Q: The target is a bacterial YlxP-like protein, with this sequence: MVIGVLQVRLAIFEAMSLKDKRRVTRSLKDRLARHNVSVAEIDDLDHRQATTLGLAMIANDARFVQGVLMKIVDEIRAYPHASLVDYEIEML

The starting antibody Fv is: VH: QVQLVQSGAEVKKPGASVKVSCKAFGYTFTEHGMHWVRQAPGQGLEWVGWIAPDNGDTRYAQKFQGRVTMTRDTSISTAYMELSRLRSDDTAVYYCARQAREGVSRFASWGQGTMVTVSS VL: DIQMTQSPSSVSASVGDRVTIACQASQYIRKRVNWYQQRPGKAPQLLIYAASKLHSGVPSRFSGSGSGTDFTLTINSLQPEDFATYYCQQHRSFPFTFGGGTKLEIK

Backbone model:
Amino acid sequence: MVIGVLQVRLAIFEAMSLKDKRRVTRSLKDRLARHNVSVAEIDDLDHRQATTLGLAMIANDARFVQGVLMKIVDEIRAYPHASLVDYEIEML
Amino acid sequence: QVQLVQSGAEVKKPGASVKVSCKAFGYTFTEHGMHWVRQAPGQGLEWVGWIAPDNGDTRYAQKFQGRVTMTRDTSISTAYMELSRLRSDDTAVYYCARQAREGVSRFASWGQGTMVTVSS
Amino acid sequence: DIQMTQSPSSVSASVGDRVTIACQASQYIRKRVNWYQQRPGKAPQLLIYAASKLHSGVPSRFSGSGSGTDFTLTINSLQPEDFATYYCQQHRSFPFTFGGGTKLEIK
Repeated sequence: MVIGVLQVRLAIFEAMSLKDKRRVTRSLKDRLARHNVSVAEIDDLDHRQATTLGLAMIANDARFVQGVLMKIVDEIRAYPHASLVDYEIEML
Repeated sequence: QVQLVQSGAEVKKPGASVKVSCKAFGYTFTEHGMHWVRQAPGQGLEWVGWIAPDNGDTRYAQKFQGRVTMTRDTSISTAYMELSRLRSDDTAVYYCARQAREGVSRFASWGQGTMVTVSS
Repeated sequence: DIQMTQSPSSVSASVGDRVTIACQASQYIRKRVNWYQQRPGKAPQLLIYAASKLHSGVPSRFSGSGSGTDFTLTINSLQPEDFATYYCQQHRSFPFTFGGGTKLEIK
């Protein structure tokens, strides 16, 4: 059993309120749900222009999990309503 | 070869503003976060803030919030930091530092530093 | 904000010595620590990232360890060029705060 964890830090440059931020985070979580991963906001909950998302995936092949998580990083980098600050992938 | 070239030293009076530039060479400017770090004479390093050069998003350390503005001009691959209402304790060397594109934040490339002196 | 407490503030040592520098975070940061070297009059240079990963081009006599809140930088056989000031930095959350620095001096 392999568990992969991805943490991403995002800046949300045009959010003017927590409601605006939550709209962006909800949209992004919905897009990412296609990858058979668990997704949650894990930090910056009260910050209007920032969020930290945590993602987790369970499978039987570490290279497969890392490949999926890197694909997710690429999708987040291309997402137009938030800027990727940094990320970390960890295999448990 | 990555290089960050900063503007020259500045001498300012209390209450004035200063704008430091950091011109980037040898990489795609918009693909890497830019950080600003300062160092008062004889003191340690202090993180000032971050800018995403592709869209202009910023985050600042709380003590600078309201006095610092970070901007960039992508057409000339240049980042800027402006600090207003200067005080004598803003006297420091100000560095720009490029963040790695992949993985965790780390600053492998730094500008040469810009000395800003605030004195009456 | 996460505070980074670095010790000692200075150390005197001779070429060939082994030196250990400590850094403690005020809260859990897992392995989100960088180490920098700063020679007099120069910009900082990255040595270690993610607590223990050696940056490209950094000599293997440098090593980092730790997780959670307690971190160390070790220099195993000091060379003349290693006499500098060393800083830890957390990158768990903004602001990316630095330790107070450790000045390594020739004895």

A: Every structure here is modelled, so each effect on binding is a prediction rather than a measurement.

Q: Numbering each chain sequentially, explain what VH p.Gln99Phe does to binding.

A: It is predicted to impair binding severely. In CDR-H3, Gln99 hydrogen-bonds to the backbone of target Val85. A phenyl ring cannot make that bond and needs more room, which may be why the candidate has no reliable pose. The starting design remains the running best.

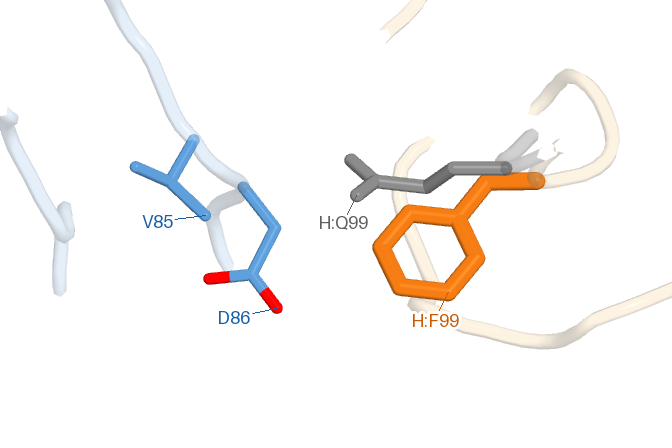
VH p.Gln99Phe beside target Val85 and Asp86, with the old side chain gray, the new one orange and target residues blue. Dashes in these pictures mark polar contacts in a single prediction; the text follows the consensus of the predictions, so the two can differ.

Q: Would the binder bind better or worse after VH p.Gly103Arg?

A: Much worse, by prediction. Gly103 in CDR-H3 pairs backbone to backbone with target Tyr87, and with arginine the binder cannot be placed confidently. Glycine allows close approaches and backbone angles that other residues resist, and this pairing may need that freedom.

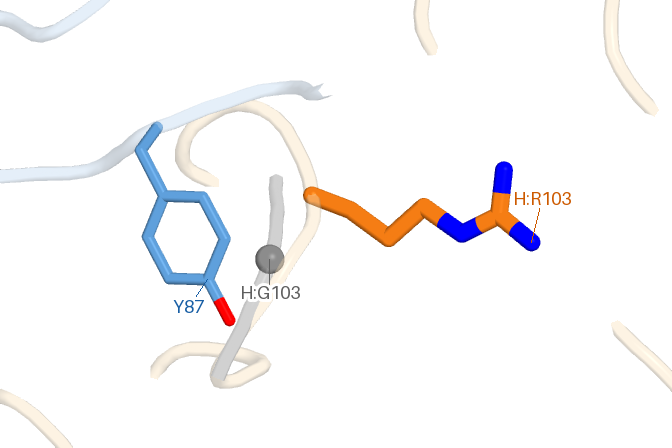
VH p.Gly103Arg beside target Tyr87.

Q: After VH p.Val104Arg, how well does this binder bind?

A: Less well than before, the model suggests. Val104 continues the CDR-H3 backbone pairing with target Tyr87 and rests against Glu88. Arginine adds a salt bridge to Glu88, but its backbone bonds to target Asp86 instead. VH Glu102 and Gly103 lose hydrogen bonding to Tyr87, and VL Arg32 loses its bridge to Asp86, although VL Arg92 gains one to target Asp44. The new charge pairs apparently cannot repay the disturbance around Tyr87.

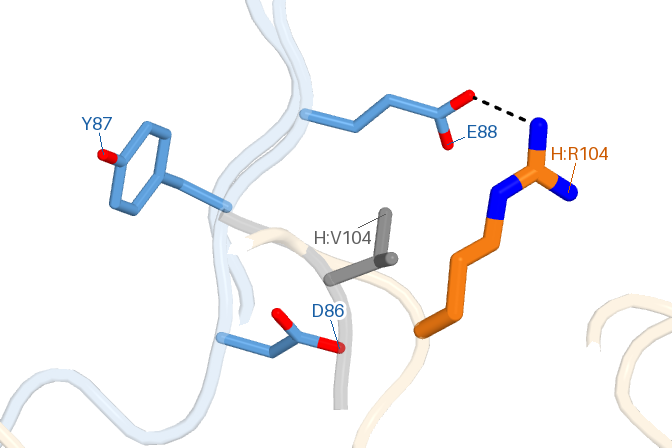
VH p.Val104Arg with target Asp86, Tyr87 and Glu88.

Q: What does VH p.Arg59Asn do to binding?

A: It is expected to weaken binding greatly. Arg59 in CDR-H2 only grazes target His47 and Ala50, yet the asparagine candidate has no dependable pose. Such light contacts do not explain so large a loss.

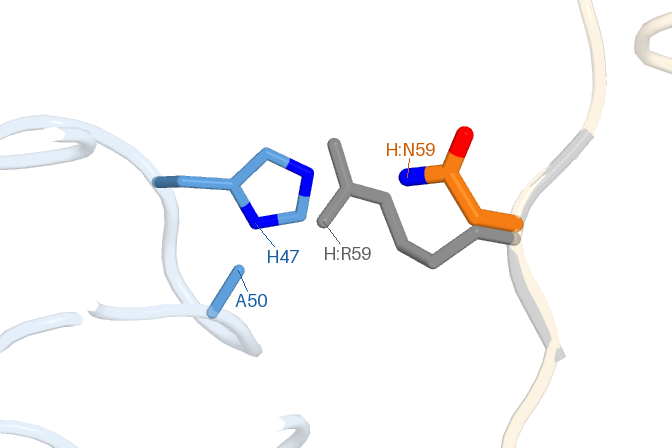
VH p.Arg59Asn with target His47 and Ala50.

Q: Is binding better or worse with VL p.Arg92Pro?

A: Far worse, as modelled. Arg92 in CDR-L3 bonds through its backbone to target Arg9, while its side chain forms a salt bridge with target Asp43. Proline removes the charge and constrains the backbone, so it could upset both interactions. No convincing complex emerges.

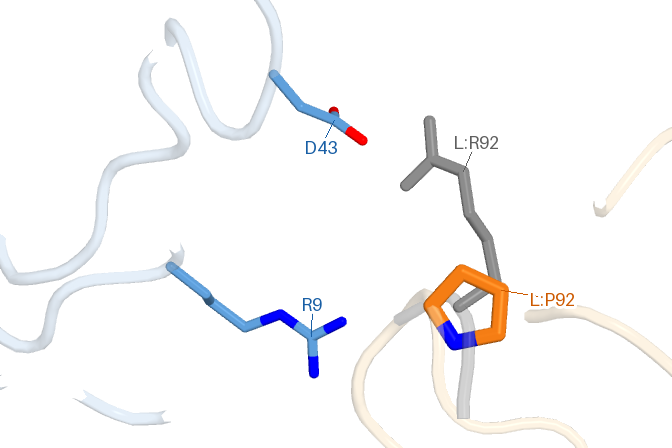
VL p.Arg92Pro with target Arg9 and Asp43.

Q: How well does the binder do after VH p.Gly103Tyr?

A: It is predicted to bind far less well. Like arginine, tyrosine leaves the pose uncertain where glycine pairs with the backbone of target Tyr87. Two chemically different large residues fare alike, which points to a problem of space or loop shape.

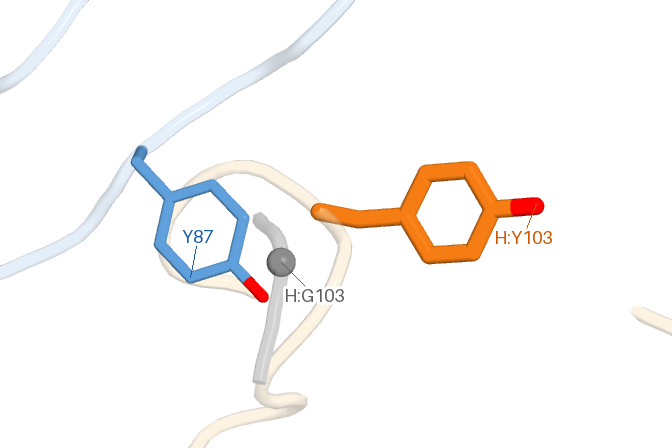
VH p.Gly103Tyr beside target Tyr87.

Q: Explain the effect of VL p.Arg30His.

A: It impairs predicted binding. Arg30 in CDR-L1 forms a salt bridge with target Glu90. Histidine is shorter and mostly uncharged, so it probably cannot keep that pairing, though the candidate's placement is too uncertain to show its contacts.

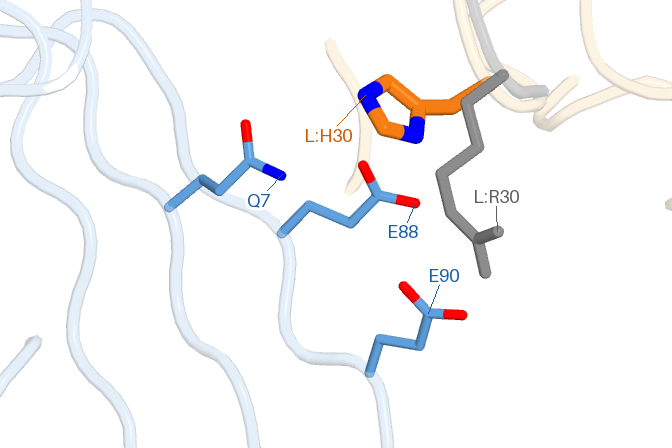
VL p.Arg30His with target Gln7, Glu88 and Glu90.

Q: Would the binder bind better or worse after VL p.His91Arg?

A: Much worse, according to the prediction. The backbone of His91, in CDR-L3, hydrogen-bonds to target Arg9. The substitution would put a long, positive side chain near that arginine, which already has VL Arg32 close by. Repulsion or crowding is plausible, but there is no trustworthy pose to check.

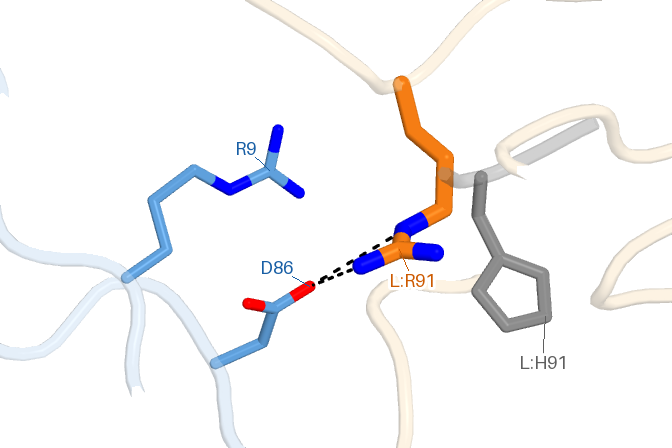
VL p.His91Arg with target Arg9 and Asp86.

Q: After VH p.Glu102Asp, how well does it bind?

A: Far less well, in the model. Glu102 in CDR-H3 makes a salt bridge with target Arg77 and a hydrogen bond to target Tyr87. Aspartate keeps the charge but is one carbon shorter, and the binder finds no clear position. Reach may therefore matter here.

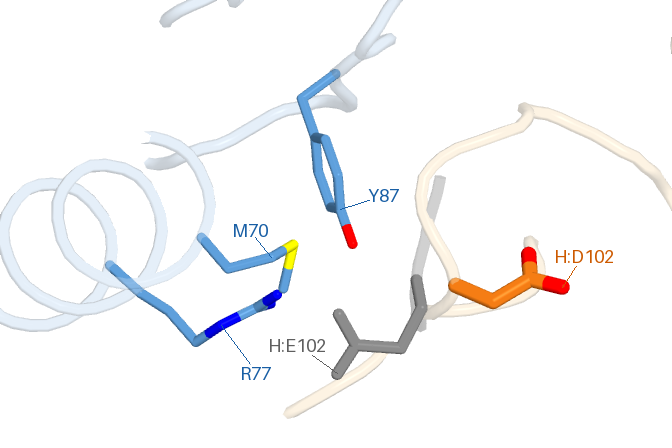
VH p.Glu102Asp with target Met70, Arg77 and Tyr87.

Q: And what does VH p.Glu102His do?

A: It leaves predicted binding about unchanged. Histidine gives up the bridge to target Arg77, but still hydrogen-bonds to target Tyr87 and also lies against it. Together with the aspartate result, this suggests that reaching Tyr87 matters more than carrying a negative charge. The substitution is not kept, and the start is still the running best.

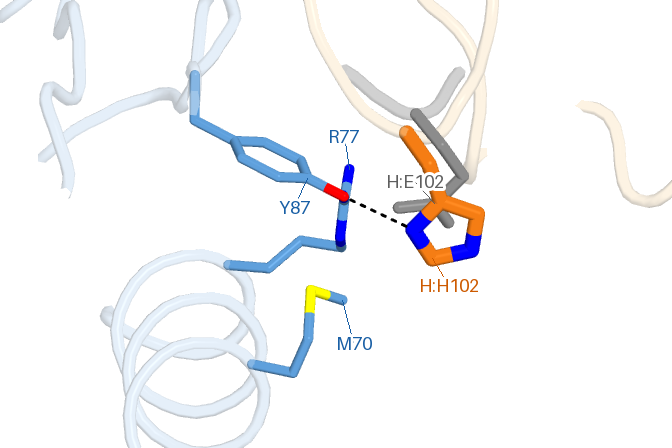
VH p.Glu102His with target Met70, Arg77 and Tyr87.

Q: Would the binder bind better or worse after VH p.Asp57Phe?

A: Much better, by prediction. Asp57 in CDR-H2 touches target Phe13 and hydrogen-bonds to Ser83. Phenylalanine gives up that bond and spreads across target Ala11, Phe13 and Gln49. This largely nonpolar patch probably suits a ring better than a carboxylate, which is costly to take out of water. Elsewhere, VL Arg30 gains a salt bridge to target Glu88, while VH Trp50 loses contact with Ala11 and VL Arg32 loses its bridge to target Asp86. This candidate becomes the running best.

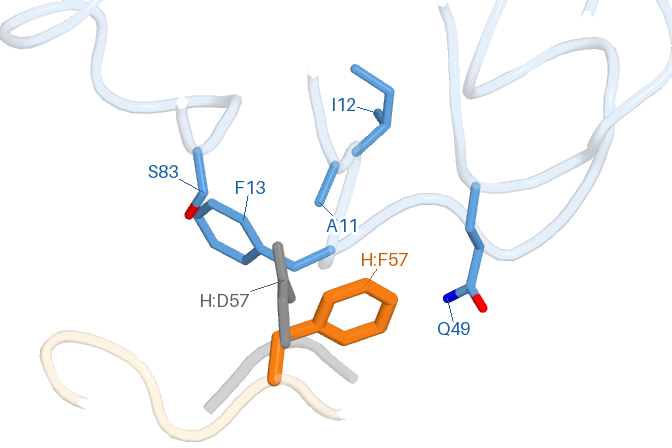
VH p.Asp57Phe with target Ala11, Ile12, Phe13, Gln49 and Ser83.

Q: With VL p.Ser93Asp added to that, how well does it bind?

A: It is expected to bind far less well. Serine and aspartate at this CDR-L3 position both merely brush target Arg9, so the contacts leave the drop unexplained. An acid placed near an arginine does not necessarily form a salt bridge. Ser93 stays.

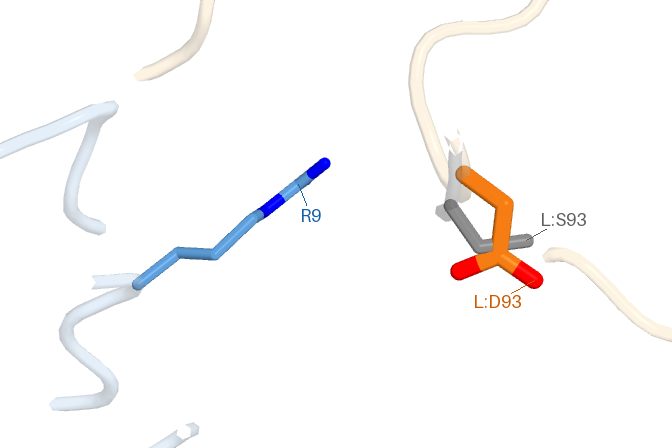
VL p.Ser93Asp beside target Arg9.

Q: Explain what VH p.Ser105Arg does to binding.

A: It sharply reduces computed binding. Ser105 in CDR-H3 sits against target Asp86 and hydrogen-bonds to it through both backbone and side chain. Arginine offers a complementary charge, yet yields no reliable arrangement. It is probably too large for the spot the small hydroxyl occupies, and the running best keeps serine.

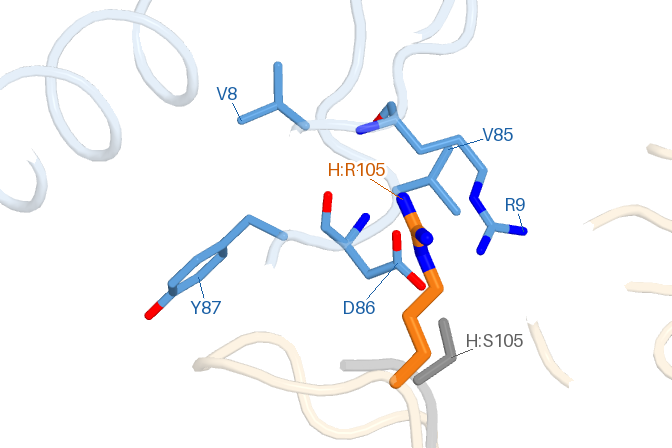
VH p.Ser105Arg with target Val8, Arg9, Val85, Asp86 and Tyr87.

Q: Is binding better or worse after VH p.Gly33Ile?

A: Better, as modelled. Gly33 in CDR-H1 has no consistent contact with the target, whereas isoleucine reaches target Val85. In exchange, VL Phe94 no longer packs against Val85, nor VL Phe96 against target Arg9. The fit between two branched, nonpolar side chains seems to outweigh those losses, and Ile33 joins Phe57 in the running best.

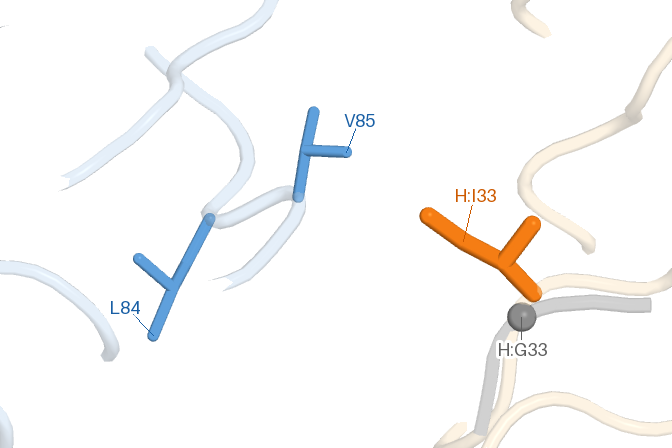
VH p.Gly33Ile with target Leu84 and Val85.

Q: After VH p.Ala52Ile, how well does this binder bind?

A: Better than before, the prediction says. Ala52 in CDR-H2 makes no lasting contact, while isoleucine settles against target Ser83 with no contacts lost elsewhere. The larger side chain probably fills space that alanine leaves open. This substitution is carried forward too.

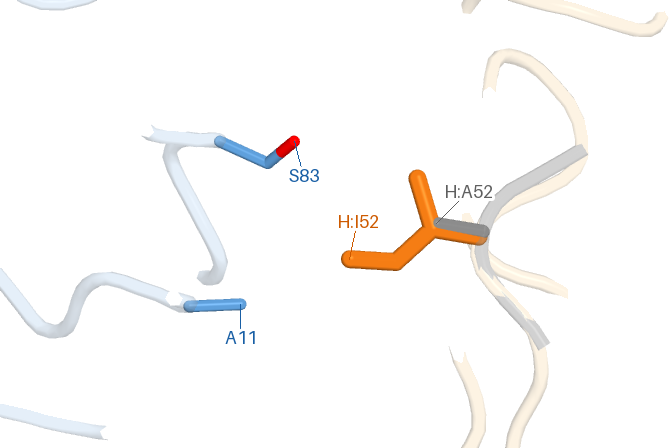
VH p.Ala52Ile with target Ala11 and Ser83.

Q: What does VH p.Phe57Val do to binding?

A: It is predicted to impair it. Valine still touches target Phe13 but misses Ala11 and Gln49, and VH Asn55 loses its own contact with Phe13. Being nonpolar appears to be only part of the requirement, with the breadth of the ring also counting. Phe57 stays.

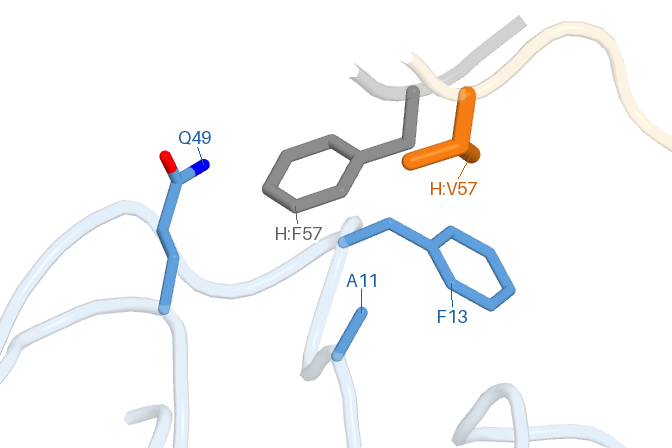
VH p.Phe57Val with target Ala11, Phe13 and Gln49.

Q: Which candidate ranks highest overall?

A: The one carrying VH p.Gly33Ile/p.Ala52Ile/p.Asp57Phe. It is predicted to bind far better than the start, and its interface is modelled with confidence. Its sequence is: VH: QVQLVQSGAEVKKPGASVKVSCKAFGYTFTEHIMHWVRQAPGQGLEWVGWIIPDNGFTRYAQKFQGRVTMTRDTSISTAYMELSRLRSDDTAVYYCARQAREGVSRFASWGQGTMVTVSS VL: DIQMTQSPSSVSASVGDRVTIACQASQYIRKRVNWYQQRPGKAPQLLIYAASKLHSGVPSRFSGSGSGTDFTLTINSLQPEDFATYYCQQHRSFPFTFGGGTKLEIK

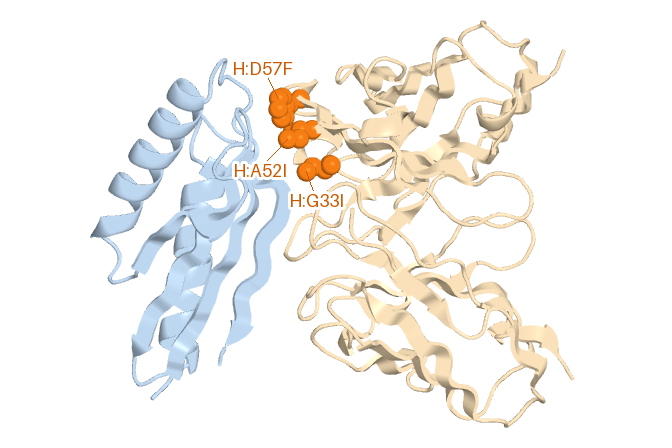
The whole final complex, with the target pale blue, the binder pale orange and the side chains that differ from the start as orange spheres.

Q: What does this target want from a binder?

A: The predictions favor a CDR-H3 that lies closely along the target strand from Val85 to Glu88. VH Gln99 bonds to the Val85 backbone, Gly103 and Val104 pair with the Tyr87 backbone, and the small Ser105 holds Asp86. VH position 102 appears to need a polar side chain that reaches Tyr87, with glutamate and histidine serving about equally.

Beside that strand, they favor nonpolar bulk from the other VH loops: a broad aromatic ring at 57 over target Ala11, Phe13 and Gln49, Ile33 alongside Trp50 on target Val85, and Ile52 against target Ser83, to which VH Asn55 hydrogen-bonds. From VL, the preferred design offers Arg30, Arg32 and Arg92 to the target's acidic Asp43, Asp86, Glu88 and Glu90, while the backbone at VL 91 and 92 holds target Arg9.

They disfavor large replacements at VH 99, 103, 104 and 105, even with a complementary charge, as well as a shorter acid at VH 102, histidine at VL 30, arginine at VL 91 and proline at VL 92. They also favor keeping VH Arg59 and VL Ser93, where light contact with the target does not mean that a residue is free to change.